Interviewer: The target is Arabidopsis thaliana BTB/POZ domain-containing protein At4g08455: MRCISCREEYLPRNAGTCKECYVEAGETEEELKREIDDLKAKVAFLRLSSSLDHGTSSTSRSFTDVVLIASEDNAGSPPIPAHKSVLVSRSPVFKAMLENEMEESLSGTIKISDVSYDALRTFVYYLYTAEACLDEQMACDLLVMSEKYQVKHLKSYCERFLVTKLSPDNSLMTYAFAHQHNAKHVLDAALSQIVENMDKLTKREEYMELVEKDPRLIVEIYEAYLSKQVNTAAGGTSTSKTS

The starting nanobody, numbered sequentially like the target, is: EVQLVESGGGLVQPGGSLRLSCAASGFTFSKYAMYWVRQAPGKGLEWVSEISSSGSYTKYPDSVKGRFTISRDNAKNTLYLQMNSLRPEDTAVYYCARDSYRPFAPTKEYFDYRGQGTLVTVSS

Here is the predicted structure of the unmutated complex.
């Protein structure tokens, strides 16, 4: 076992390391931990949580200049007060809406249809804090909203959560959902699951429904399946010892 | 800015006909299967019709099969519902809705957007 810093010595990944490289890796780990702690402190300083316990904080969210309303015609949802500056800084869509003197900018009201109050509240909370409490349905709701309002950080967060919930049983619907909302990380992960379970999934009712509703999705799945089969055959052939 | 705007509702006699329209904007209409759903006074939402993204496949519940015809014009971003032989039981607010796939949801017929609706009243 040899170190690269000790005259071209190279340690394969997962191979044993010399004492000097082990110490250097430990020092690098400590530097990264310190950077993480520093970043956490910076985030805590910048966070605009509604539950902040500051000496200057009141029970009121003073200086709000816009309200968001989950508008589903059964009007019972309380308005969510917010700051235009926060919305604009987090979303190019809110920036365009609020800077171009559209009805929302002039009225101070943003009505968002076909969203639950809980999803809208969680979305707004994320814009202020970069935190959201997710379950499977909330992650889907927030992913849709994050795509609509172009909040990339929230979209990535929701995608990572949904990938952790991915299974063969939900892979077809998750793929279709990710395709509708341009969720590439979820799309790729779901496609891998589908390709690995192709024989079972092509017999499911969900597969036939996709053939009827969105045949483009089926073409993409089949092309990915064929590409894997070709690459596996080519890789096995090209790596043979005789060649 | 997904928008769905229904029109064509009104008062009609039993046995009459109406044609509903839904103008879609803010998304690639041809990418989505679409629904008509309705809500009678004091009732929940009832599925009325479904059409595939291309328009090649349609579904209807028994309550309207043979009387209602869903269609779409993807070049005009418009969904239609032709309603014939109308009955008093068809009185409802009619919504067009965009189909959405939802993992982990218990129902197949999930939609993420609907319009504000158009009222159809069938009364003598």
């Amino acid at each position: 076992m040899r170190c690269i810093s000790c005259r071209e010595e190279y340690l394969p990944r997962n191979a044993g390391t010399c004492k000097e490289c082990y110490v250097e890796a430990g020092e690098t780990e400590e530097e990264l931990k310190r950077e993480i702690d520093d970043l956490k402190a910076k985030v805590a300083f910048l966070r605009l949580s509604s539950s902040l316990d500051h000496g200057t904080s009141s029970t009121s969210r003073s200086f709000t200049d816009v309200v968001l309303i989950a508008s589903e015609d059964n009007a019972g949802s309380p308005p969510i007060p917010a700051h235009k500056s926060v919305l604009v800084s987090r979303s190019p869509v809110f920036k365009a809406m609020l800077e171009n003197e559209m009805e929302e900018s002039l009225s101070g009201t943003i009505k968002i249809s076909d969203v639950s109050y809980d999803a809208l509240r969680t979305f707004v909370y994320y814009l202020y804090t970069a935190e959201a409490c997710l379950d499977e349905q909330m992650a889907c709701d927030l992913l849709v909203m994050s795509e609509k309002y172009q909040v990339k950080h929230l979209k990535s967060y929701c995608e990572r959560f949904l990938v952790t919930k991915l299974s063969p049983d939900n892979s077809l619907m998750t793929y279709a959902f990710a395709h509708q909302h341009n969720a590439k990380h979820v799309l790729d992960a779901a496609l891998s699951q589908i390709v690995e379970n192709m024989d079972k999934l092509t017999k499911r009712e969900e597969y036939m429904e996709l053939v009827e509703k969105d045949p483009r999705l089926i073409v993409e799945i089949y092309e990915a399946y064929l590409s894997k089969q070709v690459n596996t055959a080519a890789g096995g052939t090209s790596t043979s010892k005789t060649s | 800015e997904v928008q769905l705007v229904e029109s064509g509702g009104g008062l009609v006699q039993p046995g009459g006909s109406l044609r509903l329209s839904c103008a879609a904007s803010g998304f690639t209409f041809s990418k989505y299967a679409m629904y008509w759903v309705r809500q009678a006074p004091g009732k929940g939402l009832e599925w009325v019709s479904e059409i595939s993204s291309s328009g090649s496949y349609t579904k209807y519940p028994d309550s309207v099969k043979g009387r209602f015809t869903i269609s779409r014009d993807n070049a005009k971003n418009t969904l239609y519902l032709q309603m014939n032989s109308l009955r008093p039981e068809d009185t409802a607010v009619y919504y067009c809705a965009r189909d959405s796939y939802r993992p982990f949801a218990p129902t197949k017929e999930y939609f993420d957007y609907r319009g504000q609706g158009t009222l159809v009243t069938v009364s003598s």

Designer: Every structure and binding outcome here is a computer prediction, not a measurement.

Interviewer: What do the binder substitutions S52->W in CDR2 and Y101->N in CDR3 do?

Designer: The pair comes out far behind the start in the prediction, with no reliable placement. S52 originally touches target K213, while Y101 lies against target M173, A176, F177, Q180 and L210. Asparagine probably cannot cover that largely hydrophobic patch, though the bulky tryptophan may also hurt.

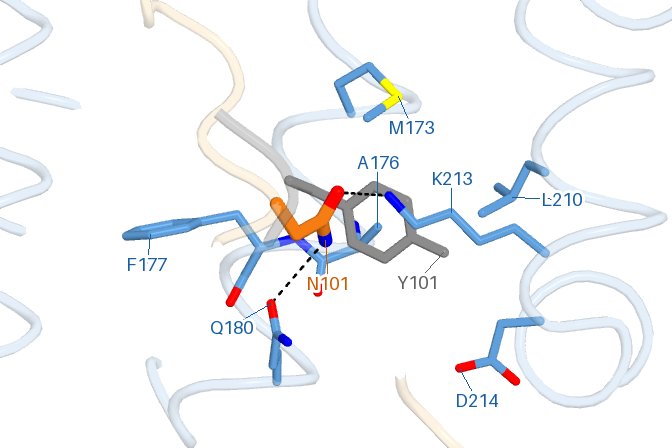
Y101->N near target M173, F177 and Q180, with the old side chain gray, the new orange and target residues blue. Throughout, dashed lines are the polar contacts of just the one model drawn; only those that persist from model to model count as bonds in the text.

Interviewer: And S53->R with F104->T?

Designer: That also falls far behind, without a dependable pose. S53 normally hydrogen-bonds to the target's K213 backbone, and F104 nestles among target E136, L162, K165 and N170. Threonine may be too small to replace the ring.

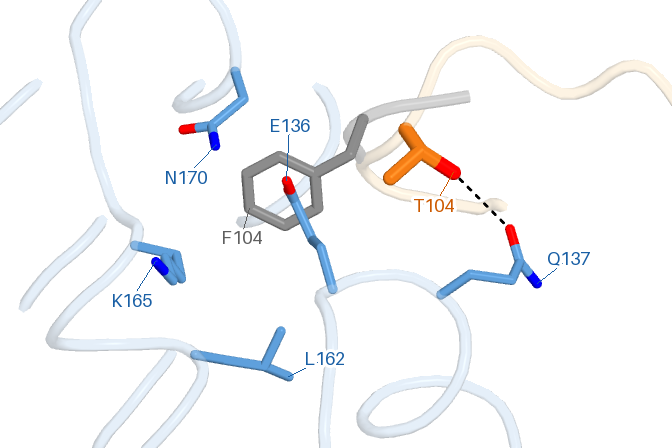
F104->T beside target E136, L162, K165 and N170.

Interviewer: How about R98->A, D99->G and K108->R in CDR3?

Designer: They come out ahead and become the reference for further substitutions. Position 99 trades a salt bridge with target K213 for a backbone hydrogen bond to target Q180, perhaps helped by glycine's flexibility. Position 108 loses its salt bridge to target E209 and approaches the like-charged K213. Neither residue at 98 makes lasting contact.

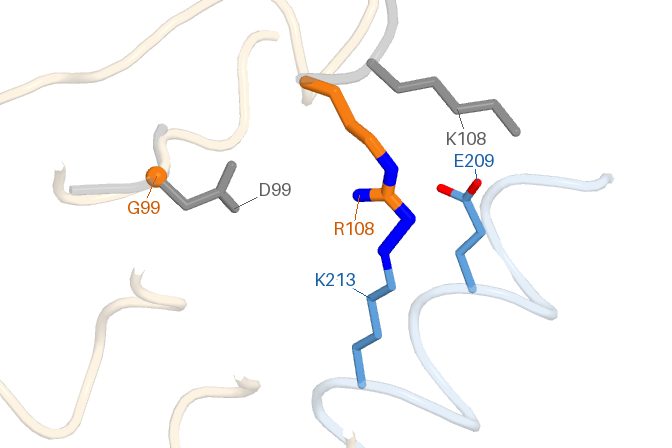
K108->R and D99->G near target E209 and K213, with the old binder overlaid on the new pose.

Interviewer: What if A98->R and R108->K reverse two of those?

Designer: The design slips slightly behind, although K108 regains its bridge to target E209. Only D99->G now separates it from the start, so glycine probably supplies much of the earlier gain.

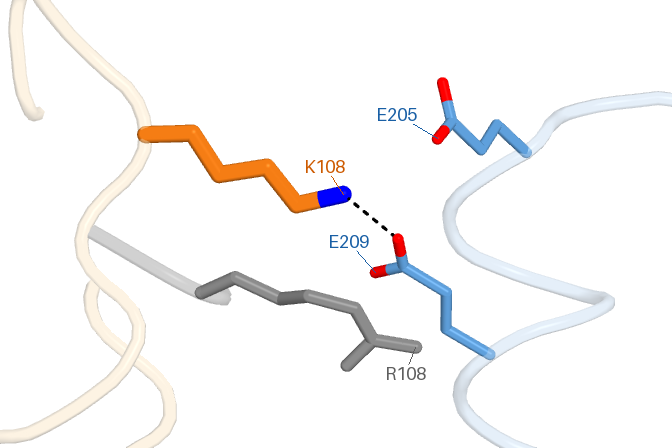
R108->K near target E205 and E209, with the old binder overlaid on the new pose.

Interviewer: What about Y57->R, R102->S, R108->Y and Y113->R?

Designer: This round comes out behind, and the pose moves. Serine gives up R102's salt bridge to target D141 and its packing against target C140 and F177, a plausible cost. But position 57 also leaves target K213, and 113 loosens from target V144, so the cause is uncertain. Y108 finds no partner.

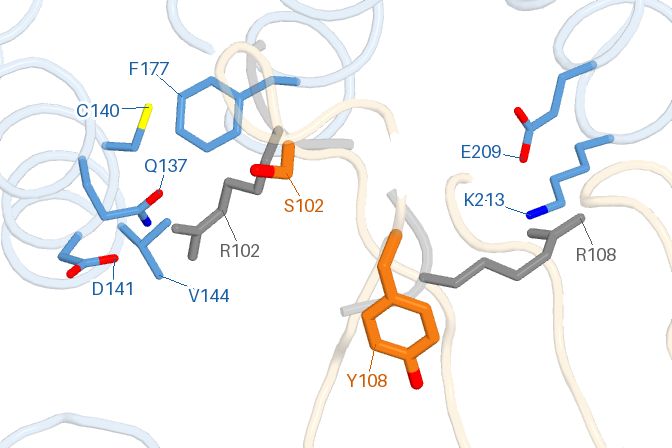
R102->S and R108->Y with target C140, D141, F177 and K213.

Interviewer: And G99->S, R108->K and E109->Q?

Designer: They come out about level, so the reference stays. S99 only grazes target Q180, but binder K31 picks up a backbone hydrogen bond there, possibly compensating. K108 and Q109 make no lasting contact.

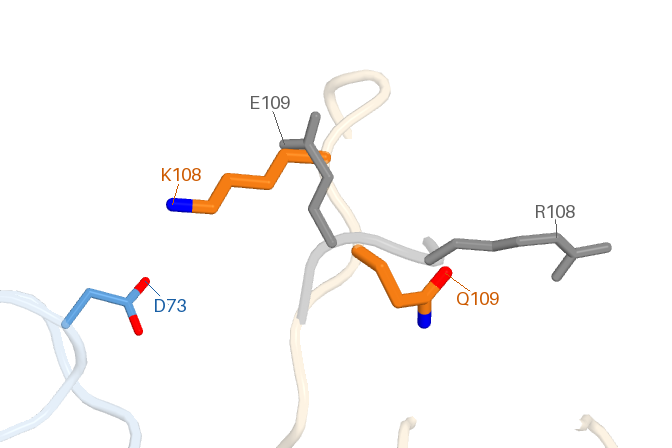
R108->K and E109->Q with target D73, the old binder overlaid on the new pose.

Interviewer: What happens with S30->Q, K31->Y, Y57->H, Y101->N and P103->W?

Designer: The prediction puts them far behind, with no trustworthy pose. The Y101 ring is removed again, and tryptophan may crowd the spot where P103 fits against target C140, M173, T174 and F177. With five substitutions, none can be singled out.

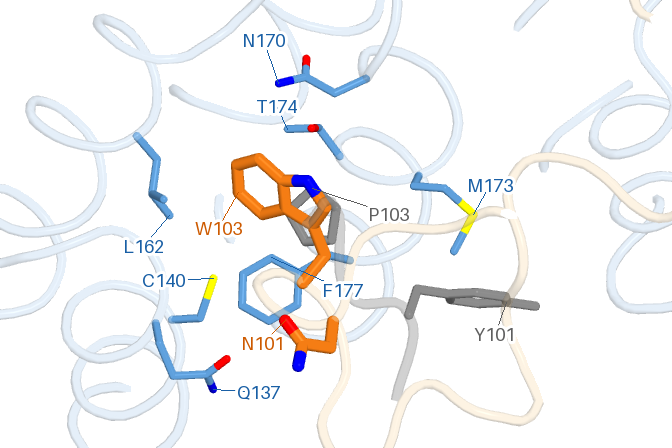
P103->W and Y101->N near target C140, M173, T174 and F177.

Interviewer: How do S53->Q, S54->D, F104->W, R108->K and E109->M fare?

Designer: They move ahead and become the reference. The longer Q53 hydrogen-bonds to target D214, which serine only brushes, and D54 grazes target P215. W104 keeps phenylalanine's packing partners but loses a backbone bond to target Q137. K108 and M109 have no steady partners, so a positive charge no longer sits by target K213. That relief or the new bond could explain the gain.

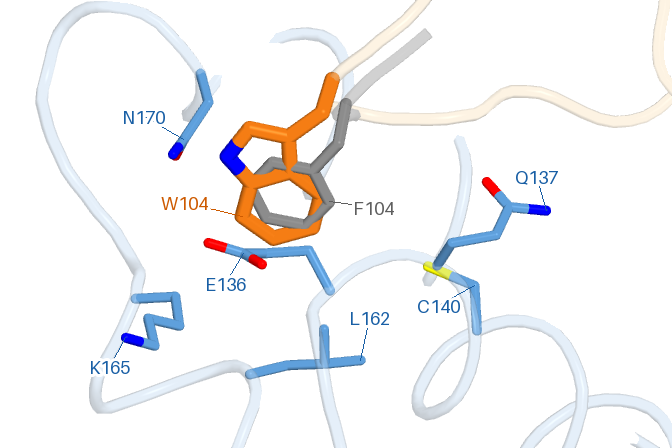
F104->W among target E136, C140, L162, K165 and N170.

Interviewer: And E50->W, Q53->Y, Y101->V and W104->Y?

Designer: They land far behind, with no convincing placement. E50's charge, which pairs with target K213, disappears, as does the glutamine bonding to target D214. Valine is hydrophobic, but probably too short to span Y101's patch.

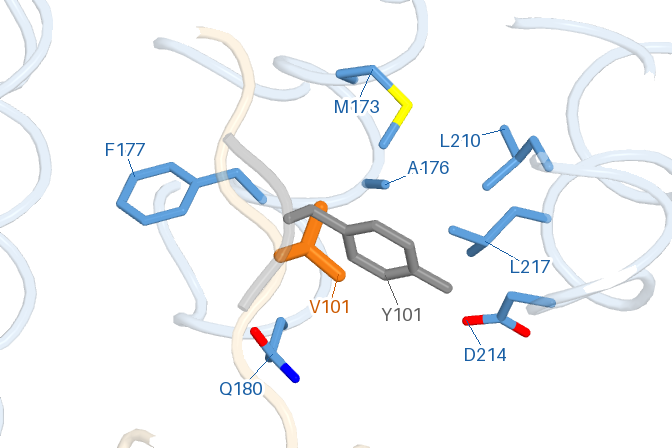
Y101->V near target M173, F177, L210, D214 and L217.

Interviewer: What about S100->N with W104->Y?

Designer: That comes out far behind too. Y104 hydrogen-bonds to target E136 and Q137 and leaves target L162, K165 and N170, while position 100 stays in faint contact. The hydroxyl may draw the ring out of its site, though N100 could contribute.

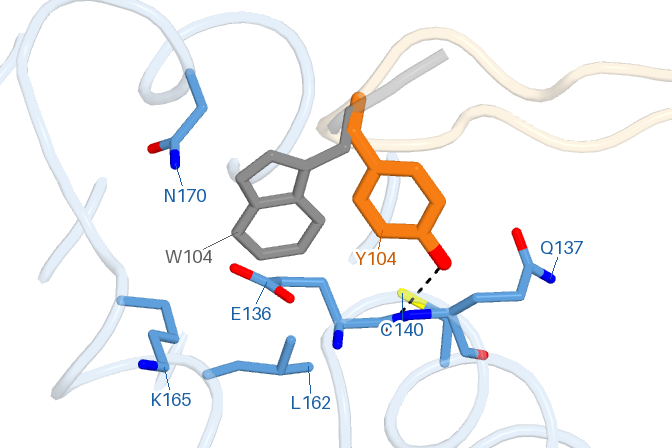
W104->Y with target E136, Q137, L162 and N170.

Interviewer: And W104->F, A105->S, M109->Q and Y110->W?

Designer: These edge slightly ahead and become the reference. F104 keeps the same neighbors, S105 brushes target Q137, W110 loses tyrosine's contact with it, and Q109 stays unengaged. The benefit may be indirect, as CDR1's K31 and Y32 gain contacts with target Q180 and H181.

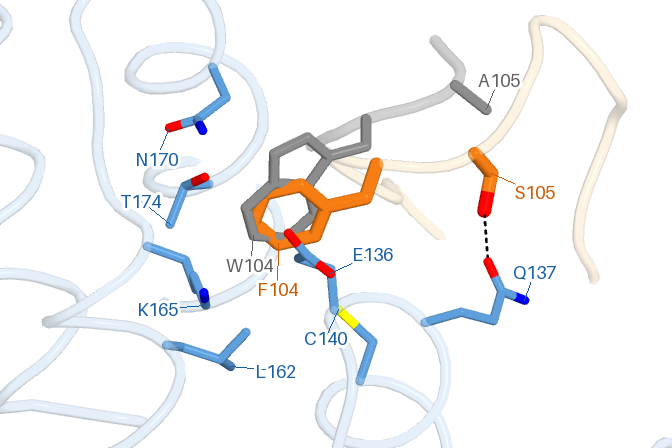
W104->F and A105->S near target Q137, C140 and L162.

Interviewer: What do F27->Y, Q109->L and W110->Y bring?

Designer: They finish roughly even and are not kept. Y110 hydrogen-bonds to target Q137, but CDR1 loses some packing, perhaps offsetting that. Positions 27 and 109 still lack steady contact.

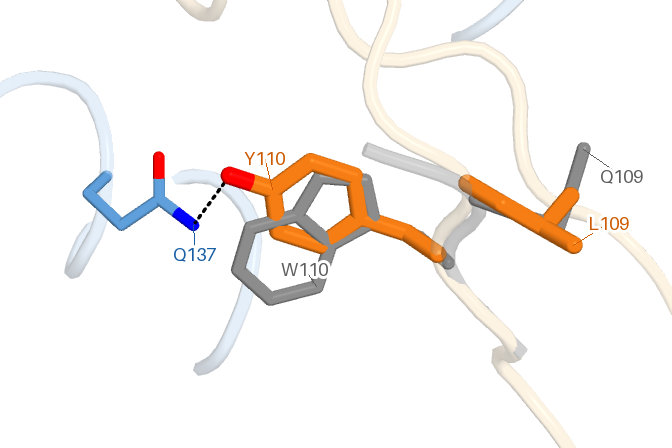
W110->Y and Q109->L with target Q137.

Interviewer: How about S105->P, P106->G and W110->Y?

Designer: That design falls behind. Among these positions only a faint touch on target Q137 is lost, which explains little. Moving the proline may reshape CDR3, where R102 loses its packing against target C140.

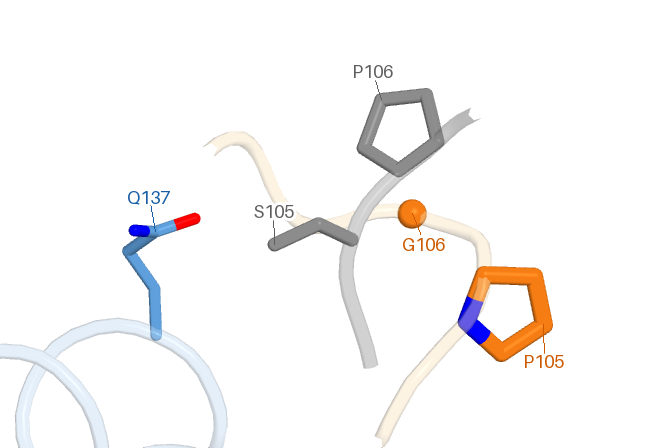
S105->P and P106->G near target Q137.

Interviewer: And K31->Y with W110->Q?

Designer: They come out slightly behind. Y31 still contacts target H179 and Q180, but lacks lysine's hydrogen bonds to target N182 and the H179 backbone, which may explain the dip. Q110 only skims target Q137 and D141.

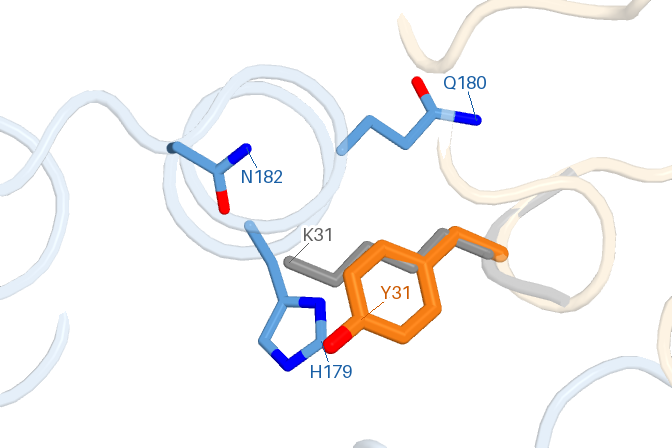
K31->Y beside target H179, Q180 and N182.

Interviewer: Which design is best overall?

Designer: The reference from round eleven, far ahead of the start in predicted binding, with a moderately confident interface. It carries S53->Q, S54->D, R98->A, D99->G, A105->S, E109->Q and Y110->W: EVQLVESGGGLVQPGGSLRLSCAASGFTFSKYAMYWVRQAPGKGLEWVSEISQDGSYTKYPDSVKGRFTISRDNAKNTLYLQMNSLRPEDTAVYYCAAGSYRPFSPTKQWFDYRGQGTLVTVSS

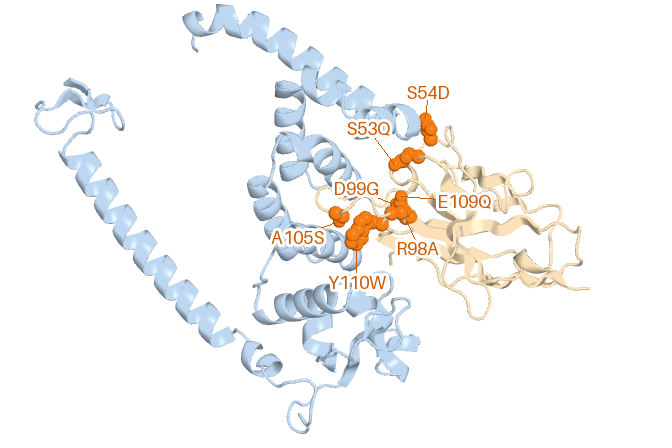
The final complex, target pale blue and binder pale orange, with side chains that differ from the start as orange spheres.

Interviewer: What does this target want from a binder?

Designer: The predictions favor a CDR3 that covers the hydrophobic surface around target M173 and F177, with tyrosine at 101 and compact proline at 103. They favor arginine at 102 to pair with target D141, phenylalanine or tryptophan at 104 beside target L162, and a small, uncharged residue at 99. Around that core they favor polar partners: K31 for target H179 and N182, E50 for target K213, and Q53 for target D214.

Designs that shrink 101 or 102, put threonine or tyrosine at 104, or move the proline from 106 all fall behind in the prediction. Those substitutions always come with others, so avoiding each is an inference.